Biochemist: The target is an OsmC family peroxiredoxin: MRPMELLLTSLAGCAAMDVVHILRKQREPLEDLRIEAEGDRKDATPAPFTRVHLRFVATGAVNPGKLERAVRLAVEKYCSVGSSLDPAIEVTHEAIREP

The starting nanobody, numbered sequentially along its chain, is: QVQLQESGGGLVQAGGSLRLSCAASGNISGILAMGWYRQAPGKEREFVAGIYIGGRTDYADSVKGRFTISRDNAKNTVYLQMNSLKPEDTAVYYCAVFILRRGRIIEVKQYWGQGTQVTVSS

The predicted pose of the binder on its target:
């Protein structure tokens, strides 16, 4: 696995832990969660990330609004990996509940 | 494959105690959270207690002060000490775990045990 892929995986894993914790505290019936991470890199040397997008897909009768808020809190506030990144990197997220 | 083996249920008089255990085995790298749920006949399954990576615990209001959740990380086992049991605690108790898996994407999956009956007689 390439080093920049490991960075994306670390970010996704960190955020996943926080989302599970938040939803459990809220008594939301999460069944499964998957996170797809994509990143754009600067066309230069070195080529750091300029943008990262995290797509969270949850199953279970989770309230869509609470899912979206849990994802926002996990990505924007609580994730130590995310907070360790250059703040110039645009990190975006979306939350999808599948039936 | 993940397997959860619950034990410790049974029949007890009101005011008594029971200790439930749930041992996780199989492909269990990445346990994020373990916990207990219960379901009484004709009712929805409800959260009882949880323990998270890092050691934080959480309890349903109806069991606070009476139930204690703990974990033995070396054995991947979660325990529920149930004291001062009441007839309304009668239910099937289910162990649940969240496991993080790495592959092409990050996945968190929830696994359930078979359940163990707890019956509290008045």

Structural biologist: Every structure and binding outcome here is predicted, and none is measured.

Biochemist: In the binder's CDR3, F98 rests against target V20, R24 and L30, while V108 touches target V20 and pairs backbones with L33. Would F98V with V108Y be an upgrade?

Structural biologist: No, a large predicted downgrade, with no reliable binding pose. Valine may leave a hollow, or tyrosine may crowd the interface, but their effects can't be separated.

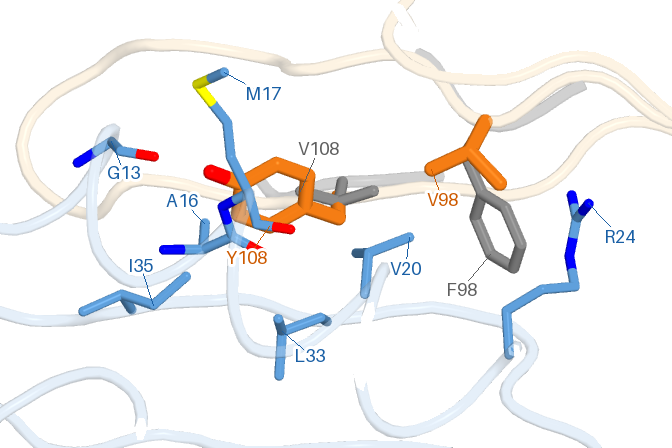
F98V and V108Y overlaid on the earlier pose, with old side chains gray, new ones orange, and target residues, including V20, R24 and L33, blue. Dashes in these pictures mark polar contacts in a single prediction; the text follows the consensus of the predictions, so the two can differ.

Biochemist: Back at F98, against target V20, R24 and L30, is F98Y positive, negative or null for affinity?

Structural biologist: Positive, by prediction, and it becomes the template. The ring keeps target V20 and L30 and adds a hydrogen bond to the L30 backbone. That probably outweighs losing the R24 packing and binder Q110's backbone bond to target E31.

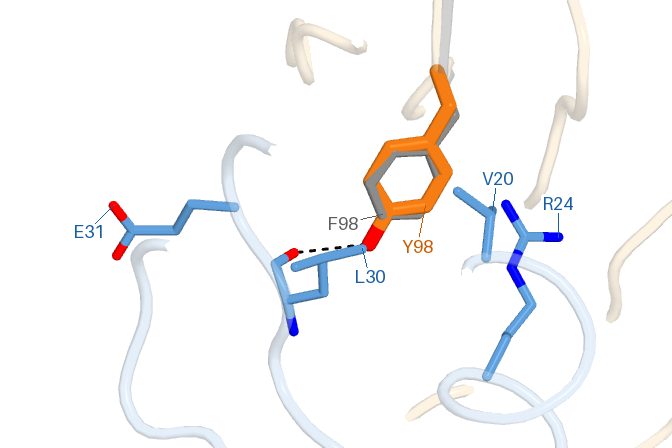
F98Y beside target V20, R24 and L30.

Biochemist: I105 in CDR3 lies on target strand residues R34 and E36. Would I105W bind better or worse?

Structural biologist: Better, as modelled, so it joins the template. Tryptophan keeps both contacts and reaches target A37, suggesting that its broad ring covers more strand. Binder E107 also gains contact with target R34, and binder K109 a salt bridge to target D32.

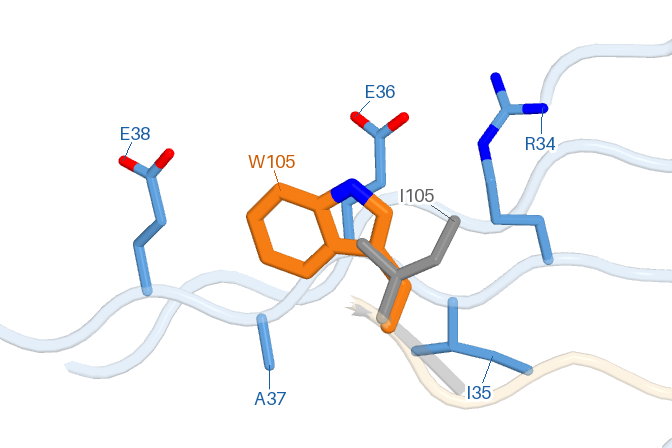
I105W beside target R34, E36 and A37.

Biochemist: A33 in CDR1 grazes target R24, and Y52 in CDR2 leans on target H21 and R24. Does A33D with Y52F leave affinity intact?

Structural biologist: Predicted affinity actually increases, and both mutations carry forward. D33 forms a salt bridge with target R24, and F52 settles against target M17 and H21, though binder R56 loses a hydrogen bond to H21. The charge pairing plausibly helps, but neither mutation is tried alone.

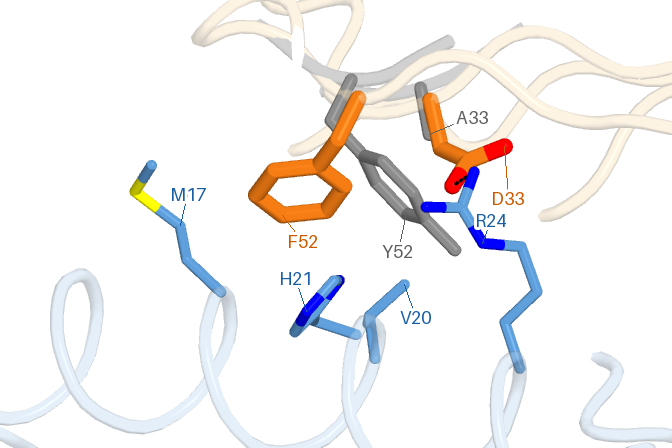
A33D and Y52F near target M17, H21 and R24.

Biochemist: K109 in CDR3 now simply rests against target D32. Does K109W help or hurt, or is it neutral?

Structural biologist: Neutral in the prediction, so lysine stays. Tryptophan touches the same residue, and binder Q110 loses its backbone bond to target E31, regained in the previous trial. The larger ring apparently finds nothing more to grip.

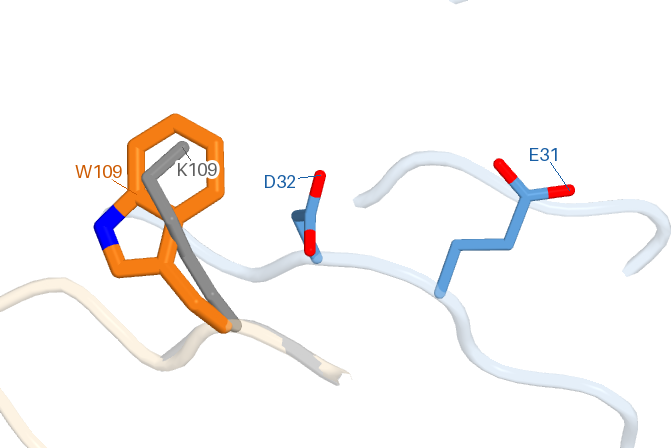
K109W beside target E31 and D32.

Biochemist: G50 and I51 in CDR2 both just brush target R24. Does G50A with I51R bind more tightly?

Structural biologist: No, predicted binding is weaker, and the pair is dropped. A50 presses on target R24, which gains a hydrogen bond from binder Y37, but R51 finds no lasting partner and binder F52 loses target M17. Either mutation might unsettle the way CDR2 sits.

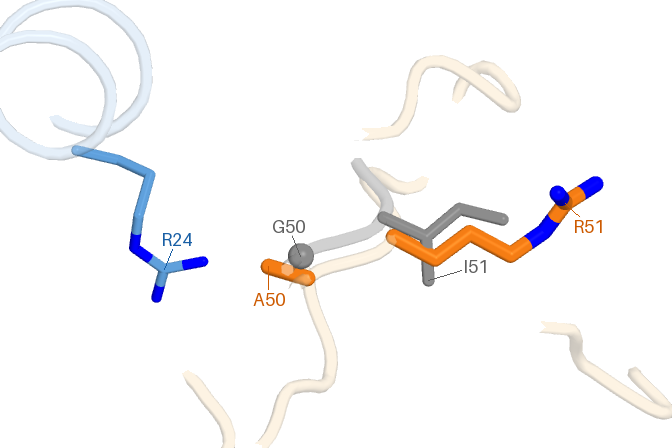
G50A and I51R near target R24.

Biochemist: D58 in CDR2 forms a salt bridge with target R27. Suppose someone swaps in D58R. Is that an upgrade?

Structural biologist: No, a steep computed downgrade. The bridge disappears, and although arginine touches target R24 and K25 and hydrogen-bonds to the R24 backbone, it brings positive charge close to R24. This basic patch likely repels it.

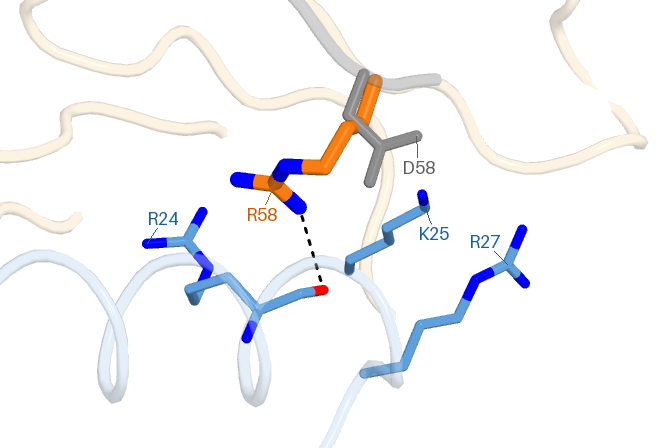
D58R among target R24, K25 and R27.

Biochemist: R56 in CDR2 skims target H21 and R24, while binder W105 covers target R34, E36 and A37. Rate R56S with W105V: positive, negative or null?

Structural biologist: Null is the prediction, so the template stands. Serine only skims target H21, and valine keeps R34 and E36 without reaching A37. The lost contacts seem dispensable, unless the two mutations offset each other.

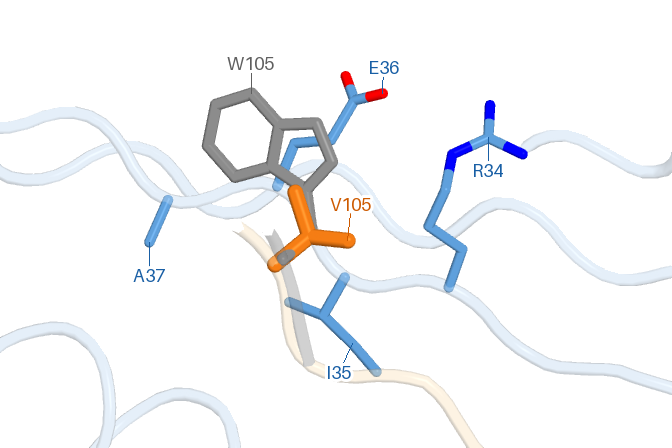
W105V beside target R34, E36 and A37.

Biochemist: Then take W105V alone, at that same stretch of strand. Better or worse than the template?

Structural biologist: Neither, it is predicted to be about the same, and tryptophan stays. Valine again misses target A37, and binder F52 slips off target M17. So reaching A37 can't by itself account for the earlier gain, and the contacts don't explain why valine matches tryptophan when isoleucine falls short.

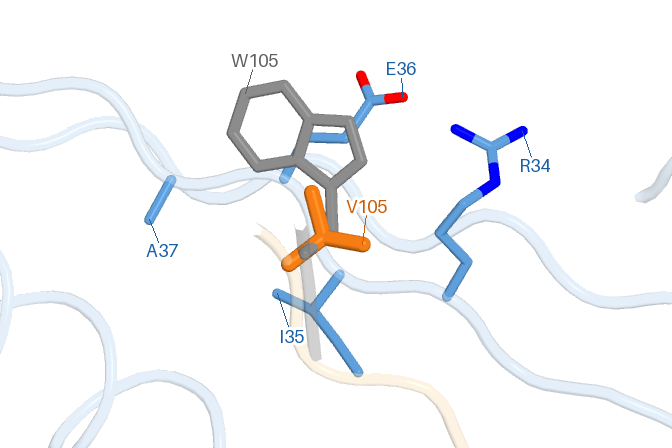
W105V against target residues R34 through A37.

Biochemist: Q110 in CDR3 touches target E31 and shares a backbone hydrogen bond with it. Does Q110Y leave affinity intact?

Structural biologist: No, predicted affinity drops sharply. Tyrosine lies against target L30 and E31, with a backbone bond to D32. Meanwhile binder Y98 loses both its packing and its hydrogen bond with target L30, and binder I106 loses target G13, though binder R102 reaches target M1. The new ring probably displaces Y98.

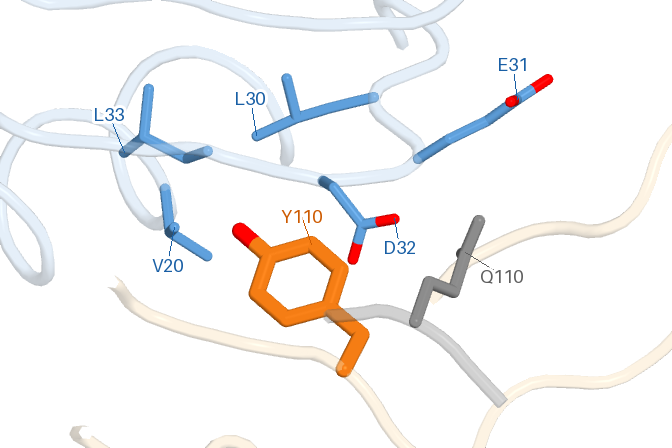
Q110Y near target L30, E31 and D32.

Biochemist: Binder R56 hardly reaches target H21 and R24, and E107 in CDR3 lies against target R34. Rate R56M with E107P: helps, hurts or neutral?

Structural biologist: It hurts badly in the prediction, and no trustworthy pose emerges. Proline is my suspect, since it could distort the strand between binder I106 and V108, which both pair backbones with the target. This trial doesn't isolate it, though.

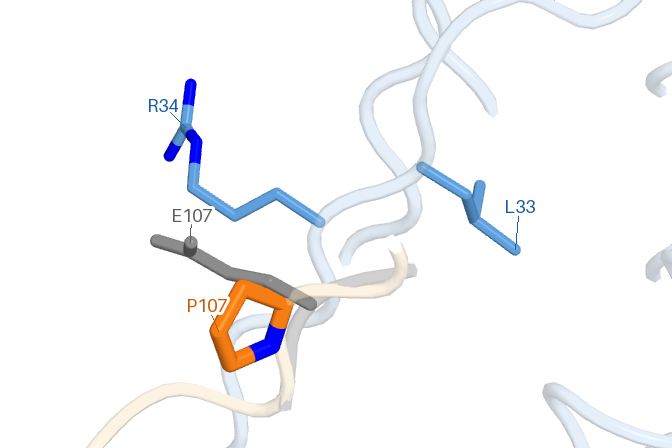
E107P beside target L33 and R34.

Biochemist: Y59 in CDR2 hydrogen-bonds through its backbone to target R27. Does Y59F bind more tightly?

Structural biologist: No, modelled binding is essentially unchanged, and tyrosine stays. Phenylalanine makes the same backbone bond, so the hydroxyl appears unnecessary.

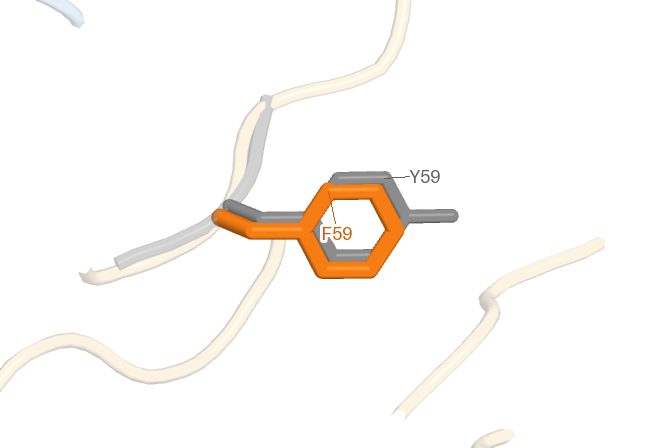
Y59F, with no target residue near enough to draw.

Biochemist: Suppose R56A trims that binder arginine at the fringe of target H21 and R24. Would that be an upgrade?

Structural biologist: No, more of a wash by prediction, and it isn't kept. Alanine has the same glancing contacts, suggesting that the long, charged side chain contributes little.

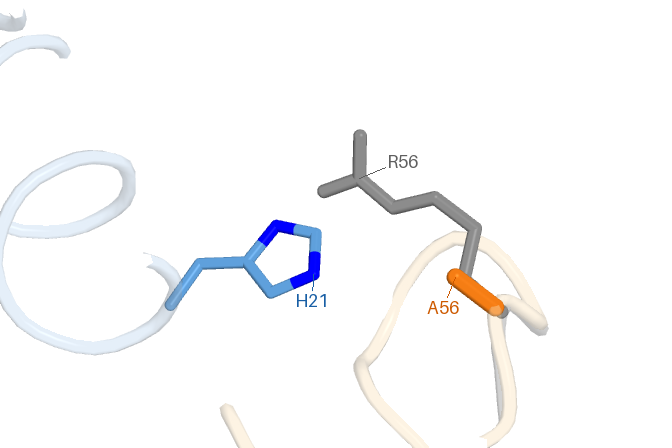
R56A near target H21.

Biochemist: Binder F52 sits against target M17 and H21, with binder R56 still at the fringe. Would F52S with R56M bind better or worse?

Structural biologist: Neither, computed binding is similar, and the template stands. Serine only grazes target H21 and R24, and methionine target K25. Binder F47 loses target R24, but binder D33 gains a hydrogen bond to target H21 and binder D58 a salt bridge to target R24, perhaps compensating for the missing ring. Tolerance of R56M here also points toward proline in the earlier pair.

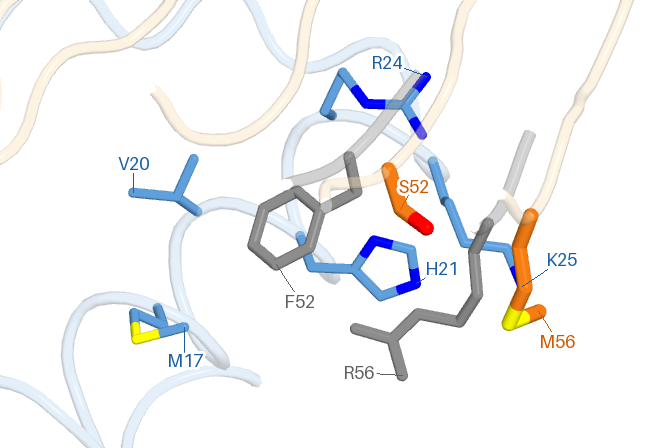
F52S and R56M near target M17, H21, R24 and K25.

Biochemist: Binder I51 makes only faint contact with target R24. Is I51Q positive, negative or null?

Structural biologist: Null, as predicted, so isoleucine stays. Glutamine's contact is just as faint, suggesting that this side chain does little directly at the interface.

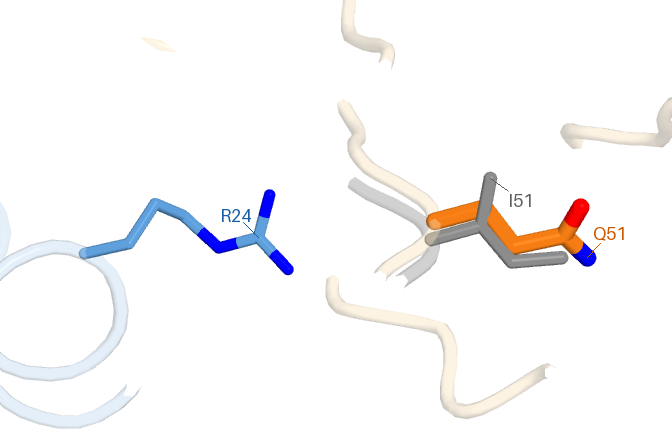
I51Q near target R24.

Biochemist: Binder Y98 nestles against target V20 and L30 and bonds to the L30 backbone, while binder Q110 touches and pairs with target E31. Does Y98T with Q110E leave affinity intact?

Structural biologist: No, expected affinity falls steeply, and the binder can't be placed with confidence. Threonine removes the ring, and glutamate brings negative charge toward target E31 and D32. Either or both could be responsible.

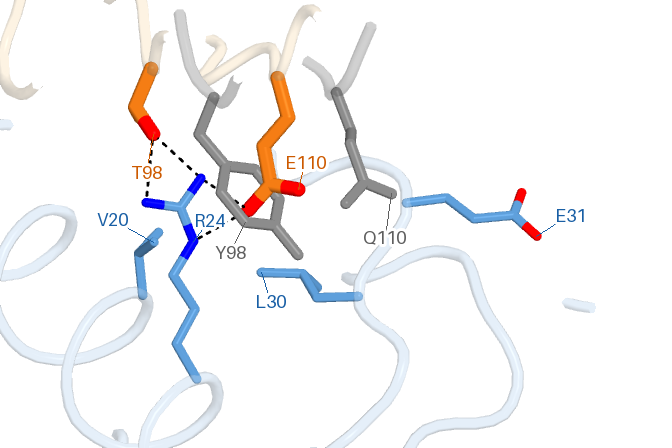
Y98T and Q110E near target V20, L30 and E31.

Biochemist: I106 in CDR3 fits among target T9, A12, G13 and I35, pairing backbones with I35. Does I106Y help or hurt, or is it neutral?

Structural biologist: It is predicted to hurt greatly. Tyrosine keeps the same partners, and binder V108 even gains packing against target L33, so the contacts don't explain it. The ring may be too bulky for this spot between helix and strand.

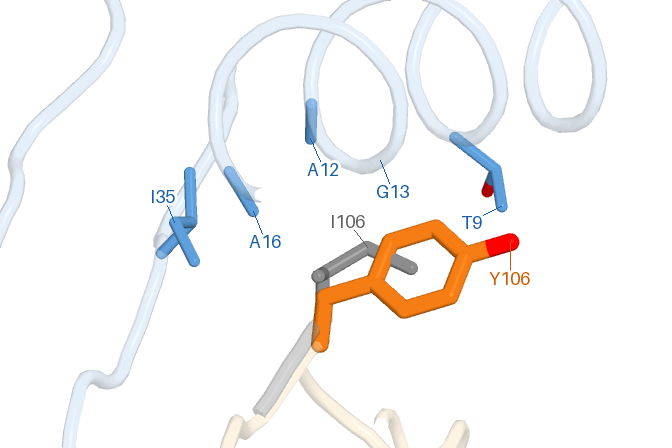
I106Y among target T9, A12, G13 and I35.

Biochemist: Which design comes out best overall?

Structural biologist: The one carrying A33D, Y52F, F98Y and I105W. It is predicted to bind far better than the starting nanobody, with a confidently modelled interface. Its sequence is: QVQLQESGGGLVQAGGSLRLSCAASGNISGILDMGWYRQAPGKEREFVAGIFIGGRTDYADSVKGRFTISRDNAKNTVYLQMNSLKPEDTAVYYCAVYILRRGRWIEVKQYWGQGTQVTVSS

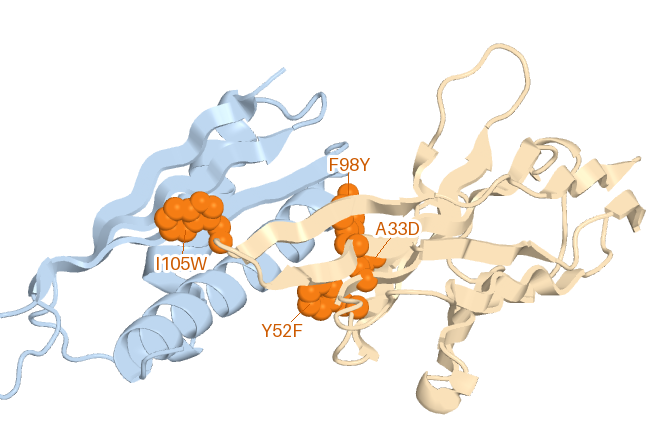
The whole final complex, with the target pale blue, the binder pale orange, and the side chains changed by A33D, Y52F, F98Y and I105W as orange spheres.

Biochemist: So what does this target want from a binder?

Structural biologist: The predictions favor a CDR3 that runs along the target's strand, with binder I106, V108 and Q110 pairing backbones with target I35, L33 and E31. They favor tyrosine at binder position 98, whose ring covers target V20 and L30 while its hydroxyl can reach the backbone. Position 106 suits isoleucine, and 105 takes tryptophan or valine.

Facing target R24 and R27, they favor acidic side chains at binder positions 33 and 58, with binder F47 alongside and L32 and F52 against target M17. The gain from D33 is seen only together with F52, whose ring appears replaceable. Binder positions 56, 59 and 109 tolerate the substitutions tried, without benefit.

They argue against positive charge at 58, tyrosine at 106 or 110, and G50A combined with I51R. Paired mutations also warn, less conclusively, against small side chains at 98, proline at 107, a large ring at 108 and an acid at 110.